# A nanobody against Rhodococcus steroid delta-isomerase

The nanobody covers a largely helical face of Rhodococcus steroid delta-isomerase, with neighbouring loops and a short stretch of strand. Acidic and basic side chains lie here among small hydrophobic patches.

Target sequence: MASPEEMRAVVERYLSLLEKGTGADIAALYAEDGRAEDPVGSPPKVGRAALEEFYNRAASMDNSTELLVLRIAGNEAAAHFSVVSKAGDTTYRSAPIDTFRFNDAGEIVELRAYWAPSDMTVS

Starting nanobody: QVQLQESGGGLVQAGGSLRLSCAASGRTGSILTMGWFRQAPGKEREFVAAIKWLVDKTYDADSVKGRFAISRDNAKNTVYLQMNSLKPEDTAVYYCAASRRFRPFRSEADVDYWGQGTQVTVSS

Backbone model:
């Protein structure tokens, strides 16, 4: 079974890859049939190809992330983190809460991201 | 692209020790697991040991458990295989292996990058 140390390492790696990784690198953190529902209520991205395509778009932005709170229980983690994206003189800020479910190897089998457009601020 | 370069192989008497090294270069930030396989003459390539890169969790094949120890040096992007109490049955070409997946190697199908191999010969 995945240890808390392994789950924390994967969550931290995920955030790091959003800043400076590729969609392929992020998708590799998932199990082969892993899924992401981001935001919750949208069609899930299922499998490595769909995840890679989704994350290539996310990772192409000029992002800065910071882990704010992490809680681990059982084979799951809940993370509150900030994302700051810059476009010209405009800064976009959001602070989603993501949940992660892991398999015994420490791969993400399901990610759910809690945020709505009203949670994003523009300055 | 990731390149893996092994070193440290050679000839040693039974009961002796060797330490293998594998230095990774290129786009190493994507590597999540590194380890070793070996292939004896006339045999299939088999798993020996692996380490998860983000944590210090190691895995050993039963045949080497208690005799071999894998470790890493993050600053040098290098993994080591300390081989103690060597037996003639350990004679093989040892291959460094790396994967972009955060999981232990189950077979060579799980490996994304291979080194060229280094010969270890254990004499009676």
């Amino acid at each position: 079974m995945a240890s808390p140390e392994e789950m924390r390492a994967v969550v931290e790696r995920y955030l790091s890859l959003l800043e400076k990784g590729t969609g392929a690198d992020i998708a590799a953190l998932y199990a082969e049939d892993g899924r992401a529902e981001d935001p919750v209520g949208s069609p899930p991205k299922v499998g490595r190809a769909a995840l890679e395509e989704f994350y290539n778009r996310a990772a192409s932005m000029d992002n800065s992330t910071e882990l704010l709170v992490l809680r681990i229980a059982g084979n799951e983690a809940a993370a509150h983190f900030s994302v700051v994206s810059k476009a010209g003189d405009t800064t976009y800020r959001s602070a989603p809460i993501d949940t992660f479910r892991f398999n015994d190897a420490g791969e993400i089998v399901e990610l759910r991201a809690y945020w709505a457009p009203s949670d994003m601020t523009v300055s | 692209q990731v390149q893996l370069q092994e070193s440290g192989g050679g000839l040693v008497q039974a009961g002796g020790s060797l330490r293998l090294s594998c230095a990774a270069s290129g786009r190493t930030g994507s590597i999540l697991t590194m380890g070793w396989f070996r292939q004896a003459p006339g045999k299939e390539r088999e798993f020996v040991a692996a380490i998860k890169w983000l944590v210090d969790k190691t895995y050993d094949a039963d045949s080497v458990k208690g005799r071999f120890a894998i470790s890493r040096d993050n600053a040098k992007n290098t993994v080591y295989l300390q081989m103690n109490s060597l037996k003639p049955e350990d004679t093989a070409v040892y291959y460094c292996a790396a994967s972009r997946r955060f999981r232990p190697f189950r077979s060579e199908a799980d490996v994304d990058y291979w080194g060229q191999g280094t010969q270890v010969t254990v004499s009676s």

Numbering runs sequentially along each chain and follows no antibody scheme. Every structure and binding effect here is computed rather than measured.

## Round 1

R103Y replaces a CDR3 arginine lying against the target's E107. The predicted binding call is a large loss, with no reliable pose. Arginine probably suits this acidic neighbourhood better than a neutral ring.

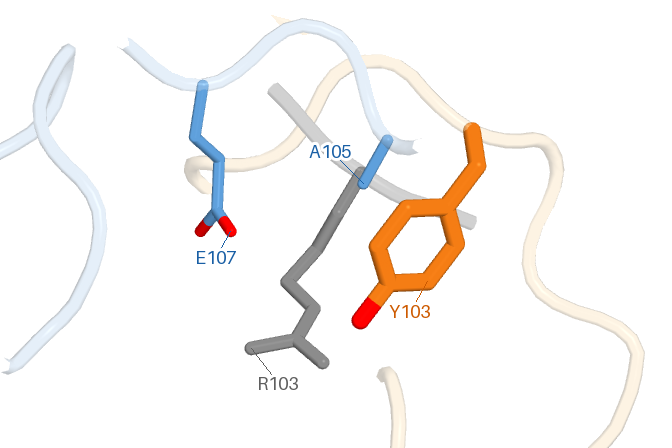
R103Y beside target A105 and E107, with the old side chain gray, the new one orange and target residues blue. Only one of the repeated predictions is pictured each time, with dashes for its possible hydrogen bonds; only those that persist from model to model count as bonds in the text.

## Round 2

G29F, R101G and F102K come together. In CDR1, G29 makes a backbone hydrogen bond to target R13. In CDR3, R101 forms salt bridges with target E32 and E107 while pressing against R48, and F102 contacts target E6, V10 and G106.

What the trio does, basically, is sharply reduce predicted binding. No convincing complex emerges, perhaps because CDR3 gives up both charge pairing and hydrophobic contact.

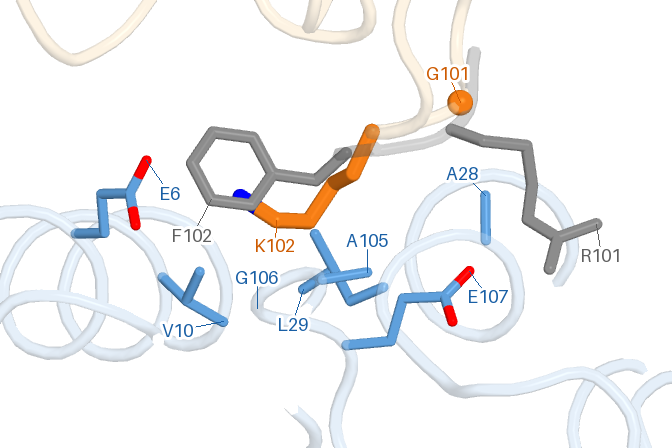
F102K and R101G near target V10, L29 and E107.

## Round 3

G29R puts a side chain on the glycine bonded to target R13. Here, predicted binding improves, and this becomes the running best.

The backbone bond survives, and the arginine reaches target L17 and K20. Its long aliphatic stem probably adds enough contact to outweigh the like charge of R13 nearby.

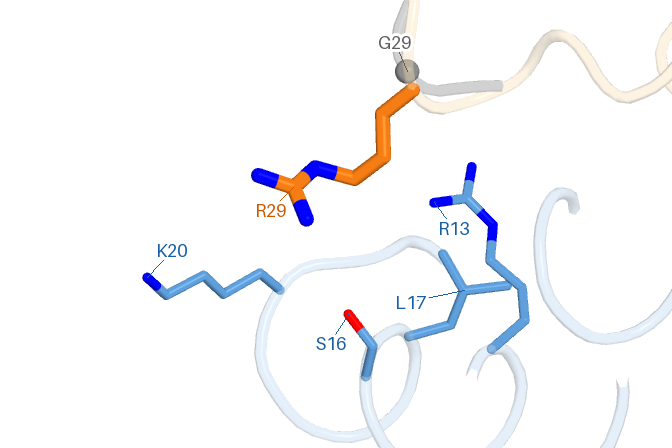
G29R beside target R13, L17 and K20.

## Round 4

S30G, L54F and F102I span all three CDRs. S30 grazes target R13 and D25, L54 rests on target A9 and R13, and F102 covers target E6, V10 and G106. It seems from the prediction that this variant binds less strongly than the running best.

G30 remains peripheral, F54 contacts target A9 and V10, and I102 shifts to target L29, G106 and E107. The binder loses its R27 and R101 salt bridges to target D25 and E107, and V55 leaves target E5, suggesting that the repacking unsettles the wider interface.

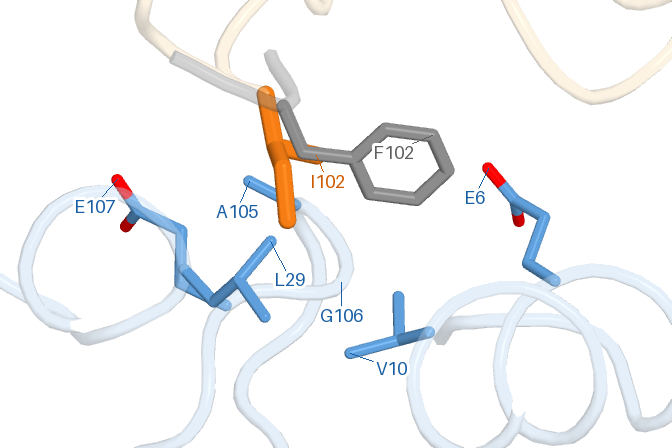
F102I among target V10, L29, G106 and E107.

## Round 5

Next come R29Q, S30V, K52R and R103Y. R29 touches target R13, L17 and K20, with S30 at the margin. K52 pairs with target E6 and hydrogen-bonds to the A105 backbone, while R103 now forms a salt bridge with target E107.

Predicted binding strength seems far lower than for the running best, and the pose is unresolved. R103Y was damaging alone and may be sufficient explanation.

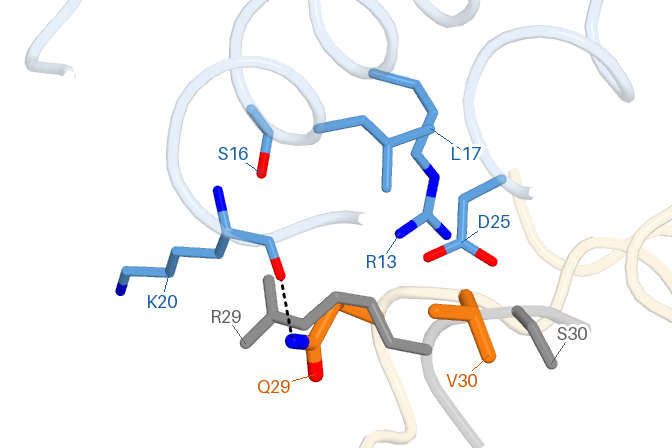
R29Q and S30V near target R13, K20 and D25.

## Round 6

This round combines S30R, L54E, R101Y and F102Y. S30 skims target R13 and D25, L54 lies on target A9 and R13, R101 contacts target R48 and E107, and F102 meets target E6, V10 and G106.

The computed call is a heavy loss, without a trustworthy pose. One possible cause is the carboxylate at 54, placed on a hydrophobic spot near the helix's glutamates.

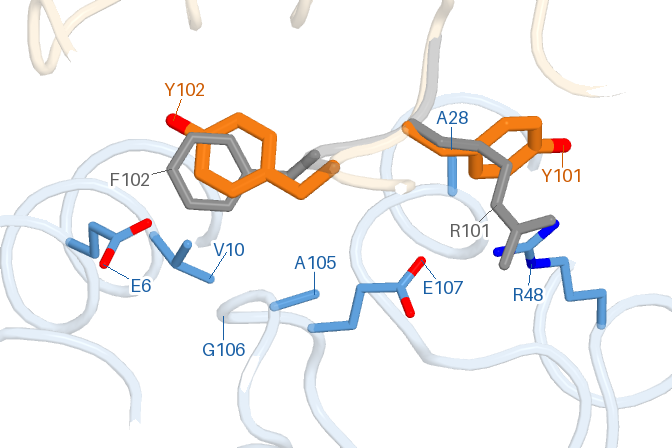
F102Y and R101Y, laid onto the earlier design's pose, near target V10, A28 and R48.

## Round 7

The replacements are I31M, V55F, F102Y and R103S. I31 brushes target R13, V55 sits against target E5 and E6, F102 covers the patch around target V10, and R103 pairs with target E107.

Together they greatly reduce predicted binding, leaving the placement uncertain. The missing arginine charge and extra bulk at 55 are both plausible causes.

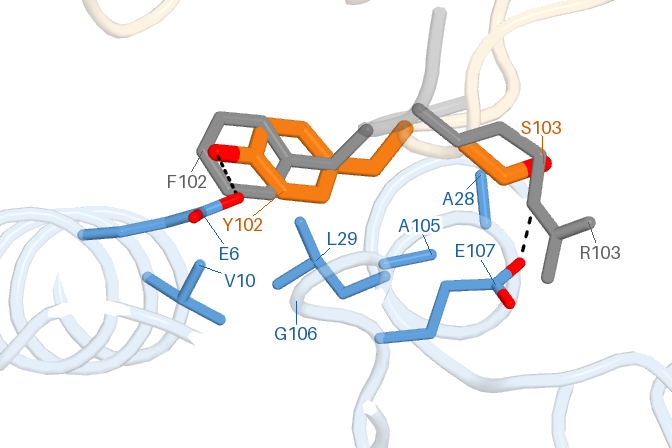
F102Y and R103S near target V10, A105 and E107.

## Round 8

R29K, L32F, R101Q and R103G are tried together. R29 lies along target R13, L17 and K20, L32 just reaches target R13 and L29, and both CDR3 arginines pair with target E107.

Modelled binding suffers badly, and no dependable pose remains. Removing both positive partners of E107 may be responsible.

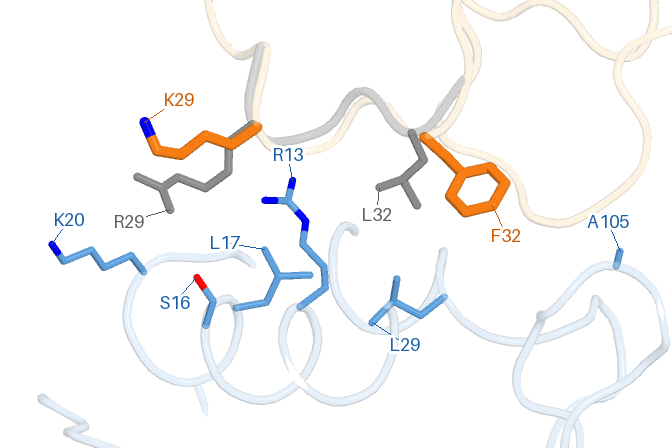
R29K and L32F, laid onto the earlier design's pose, near target R13, K20 and L29.

## Round 9

R101Y alone replaces the arginine that pairs with target E107 but sits close to the like-charged R48. The variant is predicted to bind less strongly than the running best.

The tyrosine lies against target A28 and R48, without the salt bridge. Binder R29 also leaves target L17, and F102 leaves target E6. In this setting, the ring apparently does not repay those losses.

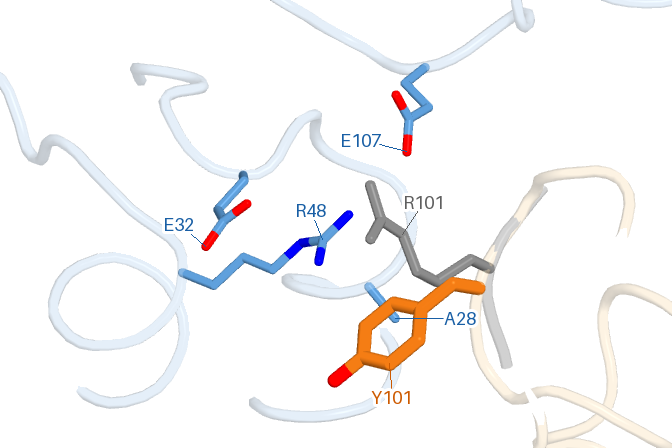
R101Y among target A28, E32, R48 and E107.

## Round 10

R101Y returns with D56G and F102L. D56, in CDR2, has no stable target contact, R101 touches target R48 and E107, and F102 contacts target E6, V10 and G106. Predicted binding strength is far higher than for the running best, and all three replacements carry forward.

Y101 again meets target A28 and R48, while L102 settles on target L29 and E107. Binder L54 gains target V10, and G56 stays off the interface. Since R101Y alone hurt, its company matters. Leucine may fit better beside the tyrosine, or glycine may relax CDR2, but the two cannot be separated.

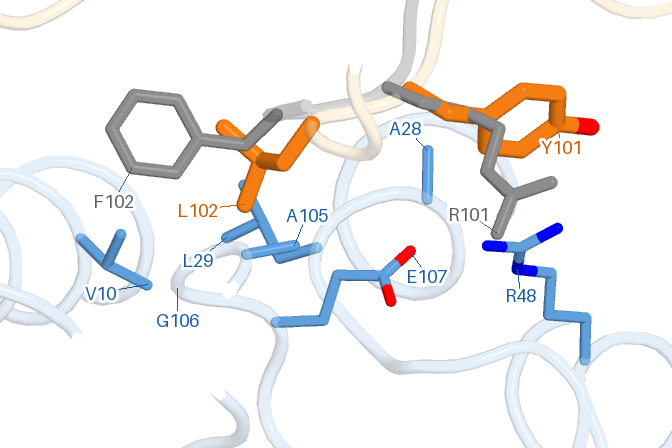
F102L and R101Y near target A28, L29, R48 and E107.

## Round 11

Here we have R27N, R29Q, V55S and L102F. R27 pairs with target D25, R29 hydrogen-bonds to target R13 and the K20 backbone, V55 contacts target E5 and E6, and L102 rests on target L29 and E107.

The predicted call is a large loss, with no credible pose. Several contacts are disturbed at once, so restoring phenylalanine cannot be singled out.

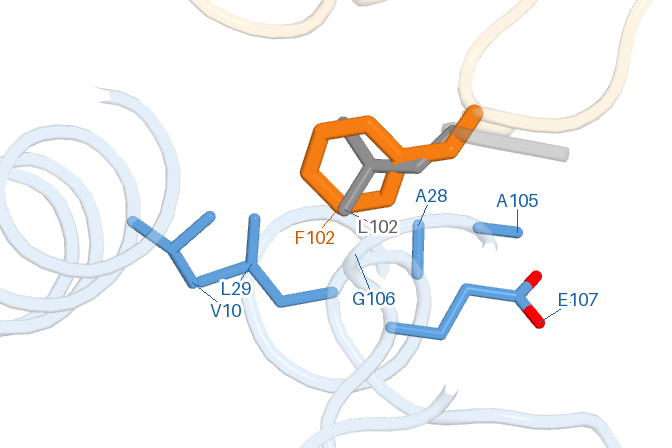
L102F near target V10, L29 and E107.

## Round 12

R29Y exchanges the arginine touching target R13 and K20 for an aromatic residue. What this does, basically, is leave predicted binding about where it was, so R29 stays.

The tyrosine keeps the backbone bond to R13 and trades the K20 contacts for L17. Positive charge therefore looks dispensable here, with either large side chain finding useful surface.

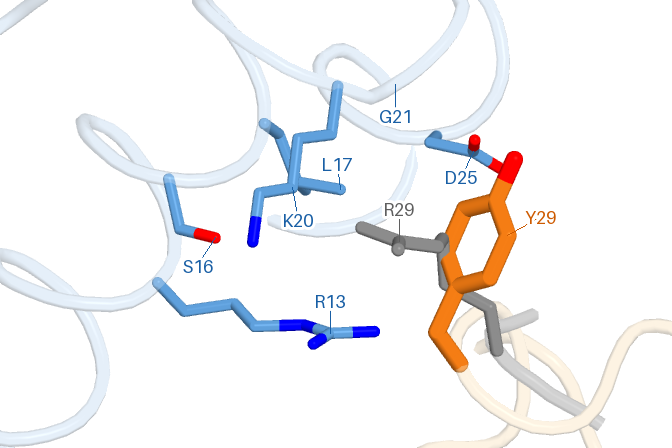
R29Y beside target R13, L17 and K20.

## Round 13

R29F, L54I, Y101G and L102K come as a set. R29 engages target R13 and K20, and L54 covers target A9, V10 and R13. Y101 lies on target A28 and R48, and L102 on target L29 and E107.

Computed binding suffers severely, and no pose is secure. Deleting the ring at 101 and putting a charge beside target L29 probably undermine CDR3's packing.

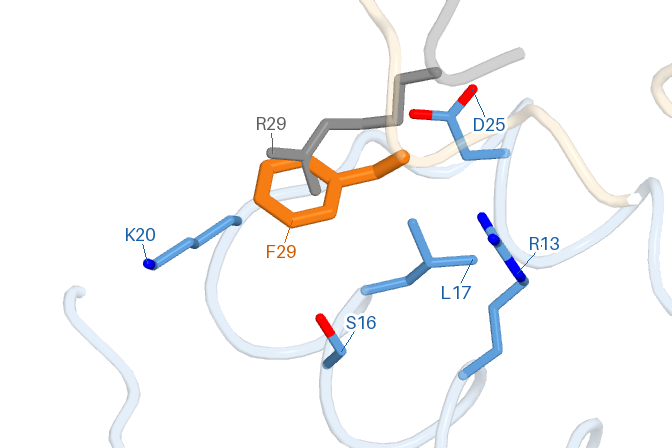
R29F near target R13, L17 and K20.

## Round 14

The replacements are L32I, V55L and R103Q. L32 grazes target R13, A28 and L29, V55 contacts target E5 and E6, and R103 now only skims target A105 and E107. In the prediction, the variant binds far less strongly than the running best.

There is no reliable pose, and these modest contacts do not explain so large a drop. R103 may contribute longer-range attraction, or leucine may crowd position 55.

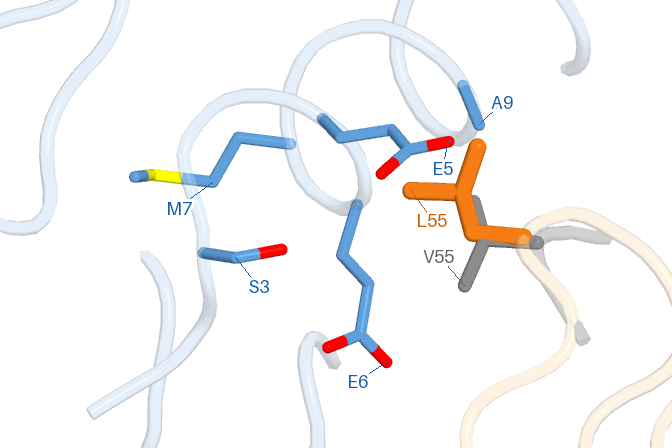
V55L, laid onto the earlier design's pose, near target E5, E6 and A9.

## Round 15

R27Y, S30L and L102G alter the salt-bridge partner of target D25, a serine at the edge of target R13 and D25, and the leucine on target L29 and E107.

Expected binding strength is much lower than for the running best, with the placement unresolved. Glycine at 102 could leave a hydrophobic gap, though its effect is not isolated.

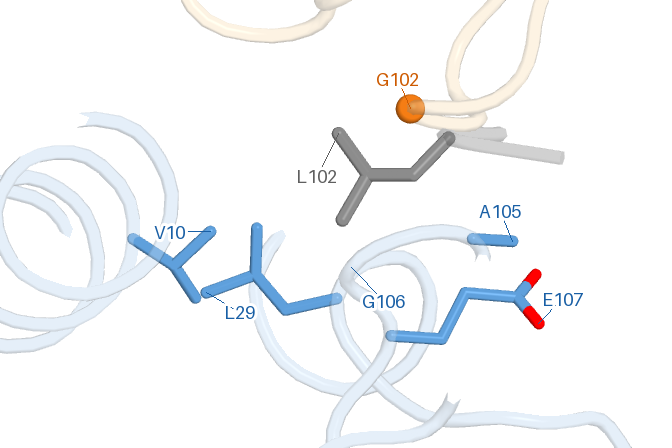
L102G near target V10, L29 and E107.

## Round 16

R27Y is combined with T33V, V55T and K57S. R27 pairs with target D25, and V55 contacts target E5 and E6. T33 has no lasting contact, nor does K57, which initially paired with target E6. The predicted binding call is a gain, and all four carry forward.

Y27 lies against target D25 and hydrogen-bonds to it, while binder R100 picks up the D25 salt bridge and a bond to the target's A24 backbone. T55 keeps valine's contacts, S57 brushes target E6, and V33 stays clear. Binder K52 loses its bond to target A105. The richer network around D25 may explain the gain, but no single replacement can claim it.

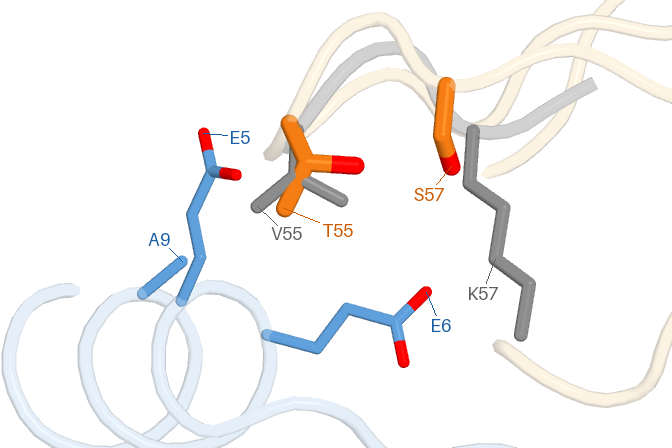
V55T and K57S near target E5, E6 and A9.

## What the target wants

The best design overall is that of round 16, predicted to bind far better than the start, with a confidently modelled interface.

Its sequence: QVQLQESGGGLVQAGGSLRLSCAASGYTRSILVMGWFRQAPGKEREFVAAIKWLTGSTYDADSVKGRFAISRDNAKNTVYLQMNSLKPEDTAVYYCAASRYLRPFRSEADVDYWGQGTQVTVSS

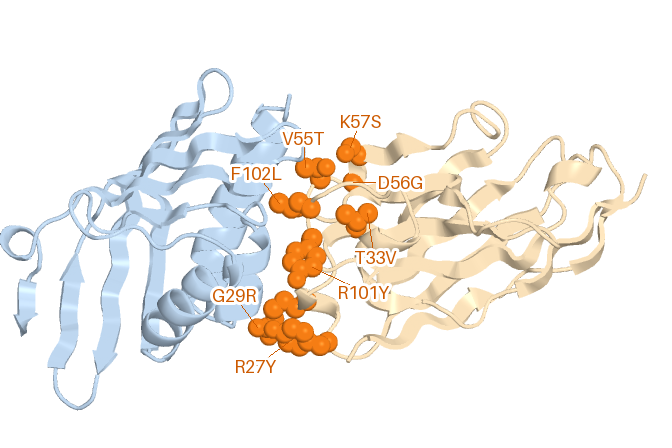
The whole final complex, with the target pale blue, the binder pale orange and side chains that differ from the start as orange spheres.

The predictions favor a large side chain at binder position 29, arginine or tyrosine, with the backbone bonded to target R13. Target D25 is well served by binder Y27 and R100 together. In CDR2, the favored arrangement has K52 pairing with target E6, leucine at 54 on target A9, V10 and R13, and a compact valine or threonine at 55 against target E5 and E6.

In CDR3, they favor Y101 on target A28 and R48 with L102 on target L29 and E107, a pair that gains in the company of G56. They also favor keeping R103, since every variant replacing it fares far worse, though only tyrosine is tested alone. Avoid introducing Y101 by itself, and be wary of glycine at 101 or 102, lysine at 102, glutamate at 54 and bulk at 55, remembering that these last warnings rest on combined replacements.